Biochemist: The target is a bacterial metallohydrolase.

Target sequence: MKQLYPDLWQSKRYSSGILNTHAYLLRHPDGNILIYNTGDSEDLDHIELLGGVRYQLLSHRDEAGESLKRIQQRFGSILMFTKYEAVAINHYAKADRYFNEGDYQLGDLTVLETPGHTDGSVCFVYQSPYGKTYLFTGDTLFQWNRKWSTLVIKKAGGSEALLVKSLLKLRRVQPDVVMSSGFVGEVGLVEPTHDEWITAIDTQITRLKG

Starting minibinder: MSEYAVDTIRALIDFYKKDPEEFKSPDKDFKEFRKKLKKEYEKNVKPKGELSDEEVELVEKMINAKDEEEQ

Structure prediction before any mutation:
């Protein structure tokens, strides 16, 4: 794990398919939160030294893999995702708890329903006590070769109309740091200005409508 | 992951049809993406026979997009 901020570590770039991914460990006094997934054994060993995992949060079905069960067993962690993703994810592991319906607080972390990539996609918002707002977008909005992009998986219940509505919701977030689950290339984390964020969102809305 | 590789490739086909220029880049990281796409397609998608002839043609166009500088 690479430390990015006082309370945030990033996994090595991990790939079991077409897209590259990072997982993120958020250190918290009430127990660490692993966001997304990794199967890298060196990163999991380092996570143990950082205090383990109390919660593992998935944003959607793309993040599922064989490491989910190993992480549950190794750390005794509570695996959480939305019930809409359960059919796909249950092939690898069952949730210990589902996210609540609607937008809500999981402790200090906000869970936002943002369907469009899949019908169960969510984003996470965290106000760090060190002054930055973290936004975890899953695959709802991500980096494609250093450009903002979206992708709709129709067979997973995604749609352009749902994604436009979800992007309008994200437009109201004021993130300092934006971290996708999947990405193409080397860049999966960006620090946009407010104007860059609004432009990124509005560009994708126009593209999805067009 | 690979369990829905067909669905992901169909989503990429739709992206390619809308913005084919996004699949043309001399960037090394994008060349790596095309290699991963080819590997996933040949290993986990093509043998299943679930894509139409049109979809197969478009996937092969995506995989074989030229790596020209300034293209």
């Amino acid at each position: 794990m690479k430390q990015l901020y006082p309370d945030l570590w990033q996994s090595k770039r991990y790939s079991s398919g077409i897209l590259n991914t990072h997982a993120y460990l958020l250190r918290h006094p009430d127990g660490n939160i692993l966001i997304y997934n990794t199967g890298d054994s060196e990163d999991l060993d380092h996570i143990e030294l950082l205090g383990g995992v109390r919660y593992q949060l998935l944003s959607h079905r793309d993040e599922a893999g064989e490491s989910l069960k190993r992480i549950q067993q190794r750390f005794g962690s509570i695996l959480m995702f939305t019930k809409y993703e359960a059919v796909a994810i249950n092939h690898y592991a069952k949730a210990d708890r589902y996210f609540n319906e609607g937008d809500y607080q999981l402790g200090d972390l906000t869970v936002l329903e943002t369907p469009g990539h899949t019908d169960g996609s969510v984003c996470f918002v965290y106000q760090s006590p060190y002054g930055k707002t973290y936004l975890f977008t899953g695959d709802t909005l991500f980096q494609w070769n250093r450009k903002w992009s979206t992708l709709v998986i129709k067979k997973a219940g995604g749609s352009e109309a749902l994604l436009v509505k979800s992007l309008l919701k994200l437009r109201r977030v004021q993130p300092d740091v934006v971290m996708s689950s999947g990405f193409v290339g080397e860049v999966g984390l960006v620090e946009p200005t407010h104007d860059e964020w609004i432009t990124a969102i509005d560009t994708q809305i126009t593209r999805l409508k067009g | 992951m690979s369990e829905y590789a067909v669905d992901t490739i169909r989503a990429l086909i739709d992206f390619y049809k809308k913005d084919p220029e996004e699949f043309k880049s001399p960037d090394k990281d994008f060349k790596e993406f095309r290699k991963k796409l080819k590997k996933e397609y040949e290993k986990n998608v093509k043998p299943k026979g679930e894509l139409s002839d049109e979809e197969v043609e478009l996937v092969e166009k995506m995989i074989n997009a030229k790596d020209e500088e300034e293209q």

Structural biologist: Every structure and outcome here comes from computational prediction, not from measurement.

Biochemist: What does D7E/K18G do to the binder in the first round?

Structural biologist: It is predicted to bind much more weakly. Glu7 rests against target Lys155 as Asp7 does, but Gly18 loses Lys18's packing and hydrogen bond to the backbone of target Arg207. Contacts from the binder's first helix to target Leu151 and Ile153 also drop away. Glycine may loosen that helix, though the mutations aren't separated. The starting design remains the parent sequence.

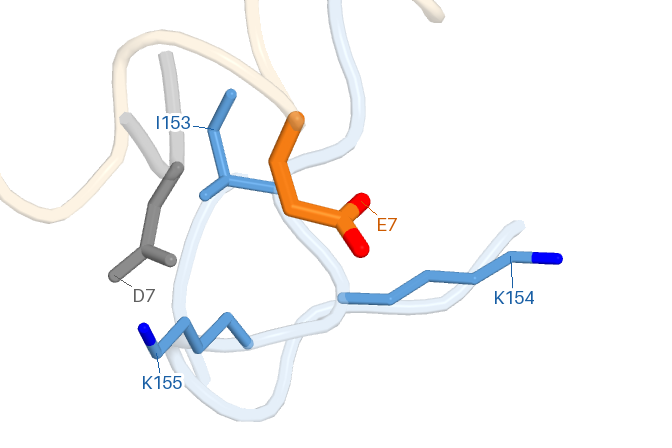
D7E beside target Ile153, Lys154 and Lys155, with the old side chain gray, the new one orange and target residues blue. The close-ups each come from a single predicted structure, whose polar contacts are dashed; only those that persist from model to model count as bonds in the text.

Biochemist: What about D14V/F33Y?

Structural biologist: The predicted effect is strongly negative. In the parent sequence, Asp14 only grazes target Lys154, while Phe33, in the second helix, nestles against target Ile18, Trp144 and Val184. A hydroxyl may suit that greasy patch poorly, but the mutant cannot be placed reliably, so neither mutation can be singled out.

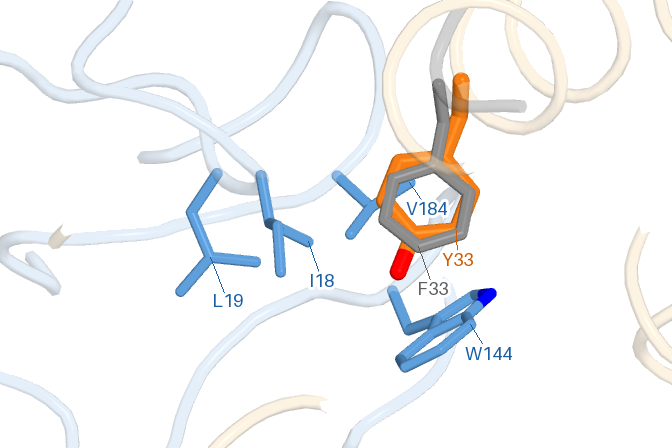
F33Y with target Ile18, Leu19, Trp144 and Val184.

Biochemist: And F23Y/L37A/E40Y?

Structural biologist: This variant is predicted to bind far more weakly. Originally, the binder's loop residue Phe23 lies against target Trp144, while its Glu40 and, marginally, Leu37 meet target Ile18. No dependable bound arrangement emerges for the mutant, leaving the cause open.

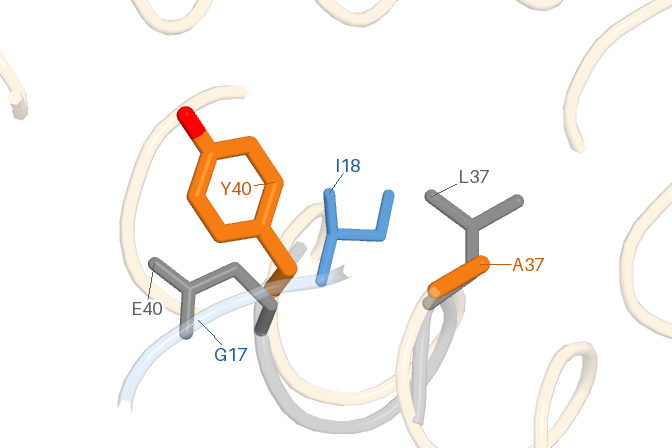
E40Y and L37A with target Gly17 and Ile18.

Biochemist: How does D19N fare?

Structural biologist: Its predicted effect is negative. The salt bridge from the binder's loop to target Arg207 becomes a neutral hydrogen bond, and binder Lys18 loses its bond to that arginine's backbone. The charge seems useful in this setting.

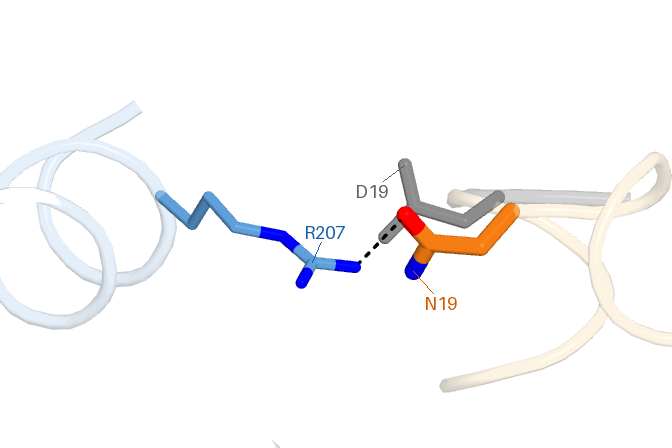
D19N with target Arg207.

Biochemist: What happens with Y4V/F30K?

Structural biologist: The design is predicted to bind more weakly. Binder Tyr4 hydrogen-bonds to target Asp62, which the shorter valine scarcely reaches. Binder Phe30 spans target Trp144, Asn145 and Val184, whereas lysine keeps only Asn145, and binder Ser25 loses its bond to that asparagine. Losing either ring could be responsible.

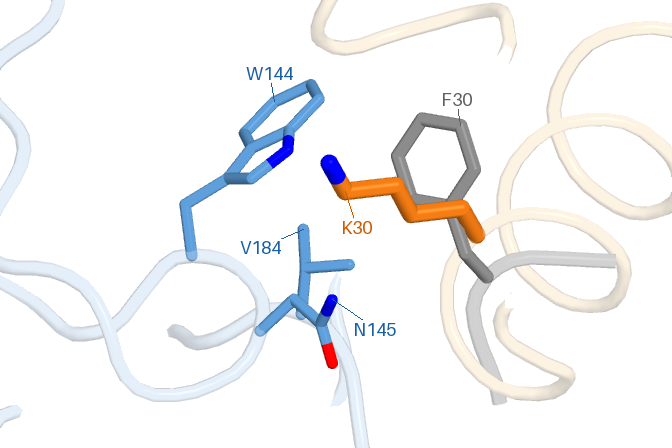
F30K with target Trp144, Asn145 and Val184.

Biochemist: What comes of D7H/K18L?

Structural biologist: A large negative effect is predicted. The mutations replace Asp7, beside target Lys155, and Lys18, whose side chain can donate a hydrogen bond to the backbone of target Arg207 as leucine's cannot. That may matter, but the mutant's placement is too uncertain to tell.

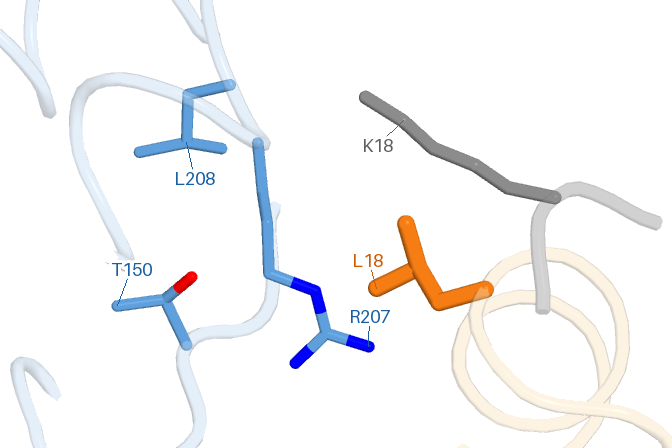
K18L with target Thr150, Arg207 and Leu208.

Biochemist: And T8I?

Structural biologist: It is predicted to bind more tightly, and it becomes the parent sequence. Both threonine and isoleucine, in the first helix, merely brush target Ile18 and Ile153, so the contacts don't explain the gain. A more hydrophobic side chain may simply suit those neighbors.

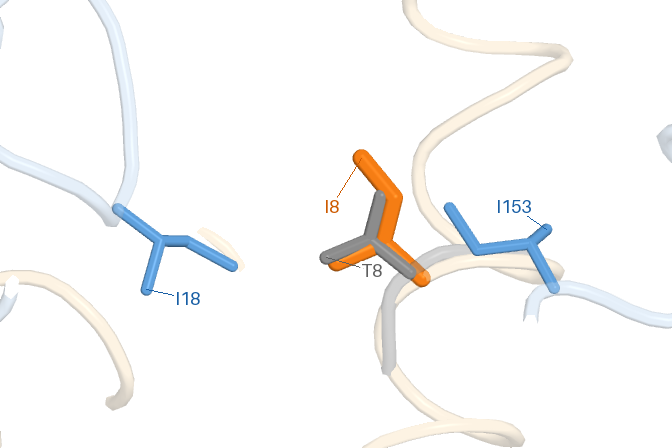
T8I with target Ile18 and Ile153.

Biochemist: What does D29Q do?

Structural biologist: Predicted binding is essentially unchanged, so Asp29 stays. Glutamine keeps the second helix against target Gly185 and Glu186, removes a negative charge near that glutamate and hydrogen-bonds to target Arg13. However, binder Glu32 loses its salbridge to Arg13, so the changes may cancel.

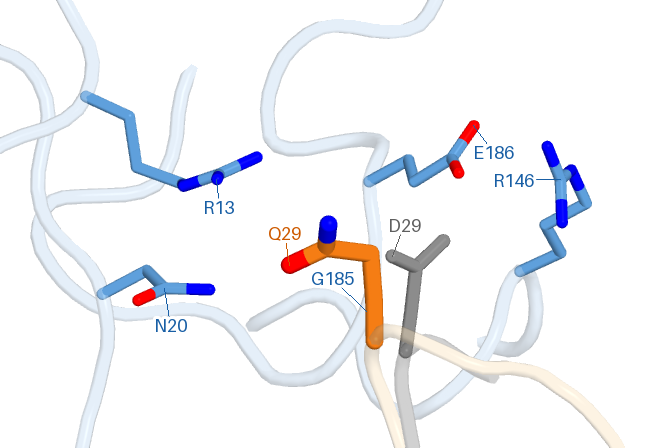
D29Q with target Arg13, Gly185 and Glu186.

Biochemist: How about L12V/E32T?

Structural biologist: That pair is predicted to bind much more weakly. Binder Leu12 touches target Trp144 and Leu151, but the smaller valine reaches only Trp144. Thr32 gives up the salt bridge to target Arg13, and binder Tyr4 leaves target Asp62. Lost packing and lost charge pairing could both contribute.

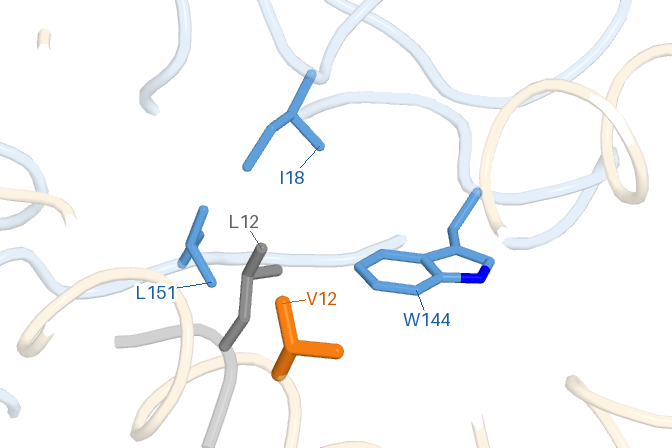
L12V with target Ile18, Trp144 and Leu151.

Biochemist: What is the result of S25Y?

Structural biologist: The predicted effect is about neutral, and the mutation isn't kept. The binder's loop loses its hydrogen bond to target Asn145, with tyrosine only skimming that residue and target Lys147. Binder Glu32 gains a bond to target Asn20, which might compensate.

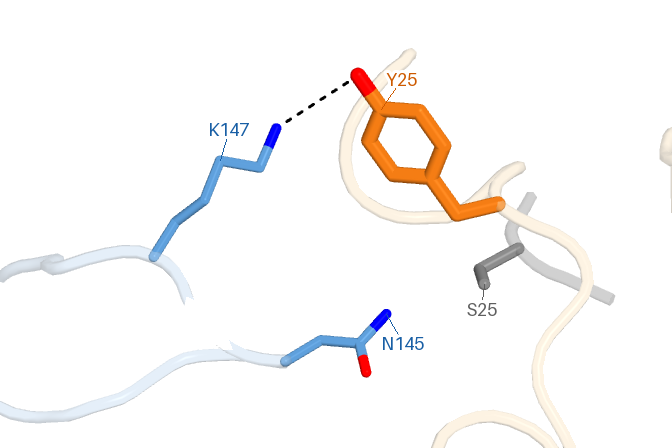
S25Y with target Asn145 and Lys147.

Biochemist: And the round with E3Q/Y4L/F23L?

Structural biologist: The prediction is strongly negative. Binder position 3 has no stable contact either way. Leu4 stays against target Arg61 and Asp62 but lacks tyrosine's hydrogen bond to Asp62 and its reach to target Ile153. Leu23 still meets target Trp144, while binder Lys18 and Ser25 lose their hydrogen bonds. The smaller side chains may seat the binder less well.

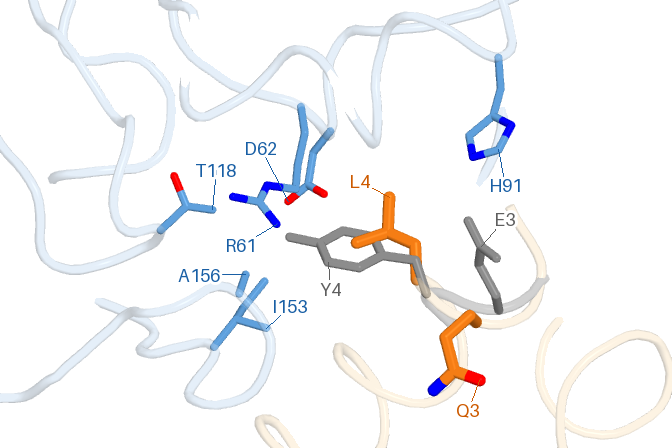
Y4L and E3Q with target Arg61, Asp62, His91 and Ile153.

Biochemist: What about Y4I/L12F/L37W?

Structural biologist: It is predicted to bind far more weakly, with no trustworthy position on the target. Ile4 cannot reproduce tyrosine's hydrogen bond to target Asp62. Phe12 adds bulk where leucine meets target Trp144 and Leu151, as does Trp37 near target Ile18, but crowding is only a guess.

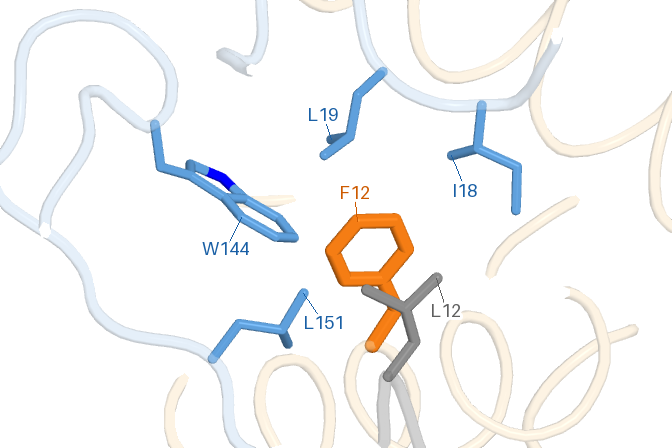
L12F with target Ile18, Leu19, Trp144 and Leu151.

Biochemist: How does K18W turn out?

Structural biologist: Its predicted effect is large and negative. Tryptophan leans on target Arg207 without lysine's hydrogen bond to the backbone. Farther away, binder Tyr4 shifts off target Asp62, and binder Ala11 loses target Ile153. This single mutation suggests that Lys18 helps position the whole first helix.

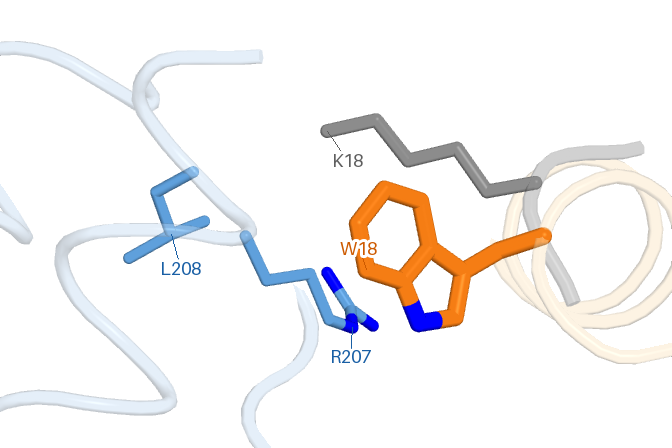
K18W with target Arg207 and Leu208.

Biochemist: What happens with F15K/E22D?

Structural biologist: This design is predicted to bind more tightly, and both mutations join Ile8 in the parent sequence. Like phenylalanine, binder Lys15 lies along target Trp144 and Leu151, but it adds hydrogen bonds to target Ser149 and the backbone of Thr150. In the loop, Asp22 retains the backbone hydrogen bond to target Trp144, while the salt bridge switches from target Lys147 to Arg207. That may offset having Lys15's positive charge near the arginine, although neither mutation is tested alone.

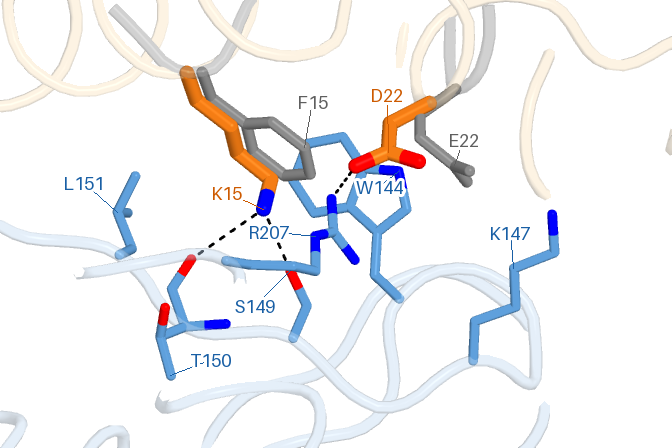
F15K and E22D with target Trp144, Lys147, Ser149, Thr150, Leu151 and Arg207.

Biochemist: And K15E/D19T?

Structural biologist: The predicted effect is negative, so neither is retained. Glu15 forms a salt bridge with target Arg207 but gives up lysine's packing and hydrogen bonds. Thr19 only hydrogen-bonds to that arginine, replacing Asp19's salt bridge, and binder Asp22 turns to target Lys147. The new charge pair apparently doesn't cover those losses.

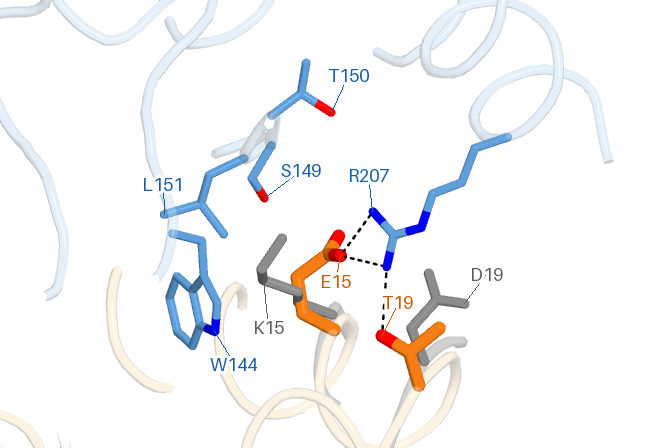
K15E and D19T with target Trp144, Ser149, Thr150, Leu151 and Arg207.

Biochemist: What does D19N/E40Y/N64D do?

Structural biologist: It is predicted to bind more tightly, and all three mutations are kept. Asn19 trades the salt bridge with target Arg207 for a hydrogen bond and packing. Tyr40 covers target Gly17 as well as Ile18, though binder Leu37 slips off the latter. Position 64, in the third helix, makes no lasting contact before or after. The ring's broader surface may help, but no mutation is isolated here. D19N alone is predicted to be negative in the starting design; perhaps it is tolerated now that binder Asp22 pairs with Arg207.

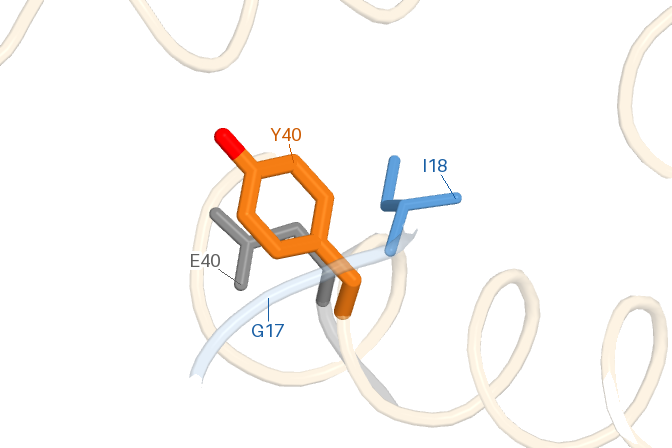
E40Y with target Gly17 and Ile18.

Biochemist: Which design is best overall?

Structural biologist: The one carrying T8I/F15K/D19N/E22D/E40Y/N64D. It is predicted to bind much more tightly than the start, with a confidently modelled interface.

Final sequence: MSEYAVDIIRALIDKYKKNPEDFKSPDKDFKEFRKKLKKYYEKNVKPKGELSDEEVELVEKMIDAKDEEEQ

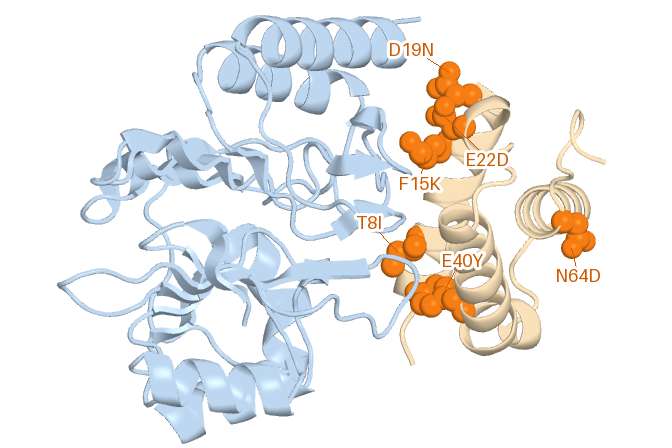
The final complex, with the target pale blue, the binder pale orange and side chains that differ from the start as orange spheres.

Biochemist: So what does this target want from a binder?

Structural biologist: The predictions favor a hydrophobic center, with binder Ala11, Leu12, Phe23, Phe30 and Phe33 covering target Ile18, Trp144, Leu151, Ile153 and Val184. At its edge, isoleucine is preferred to threonine at binder position 8, and the best design has an aromatic Tyr40.

Around that center, they favor well-placed polar groups: binder Tyr4 bonding to target Asp62, Lys18 to the backbone of target Arg207, and Glu32 to target Arg13. Lysine suits binder position 15, offering both packing and hydrogen bonds, at least alongside Asp22. Every parent sequence also has an acid, at 19 or 22, paired with target Arg207.

The predictions argue against replacing binder Lys18 with a nonpolar residue or leaving target Arg207 without an acidic partner. They also disfavor changing binder Tyr4, resizing Leu12 or altering the central phenylalanines, though that evidence comes only from combined mutations.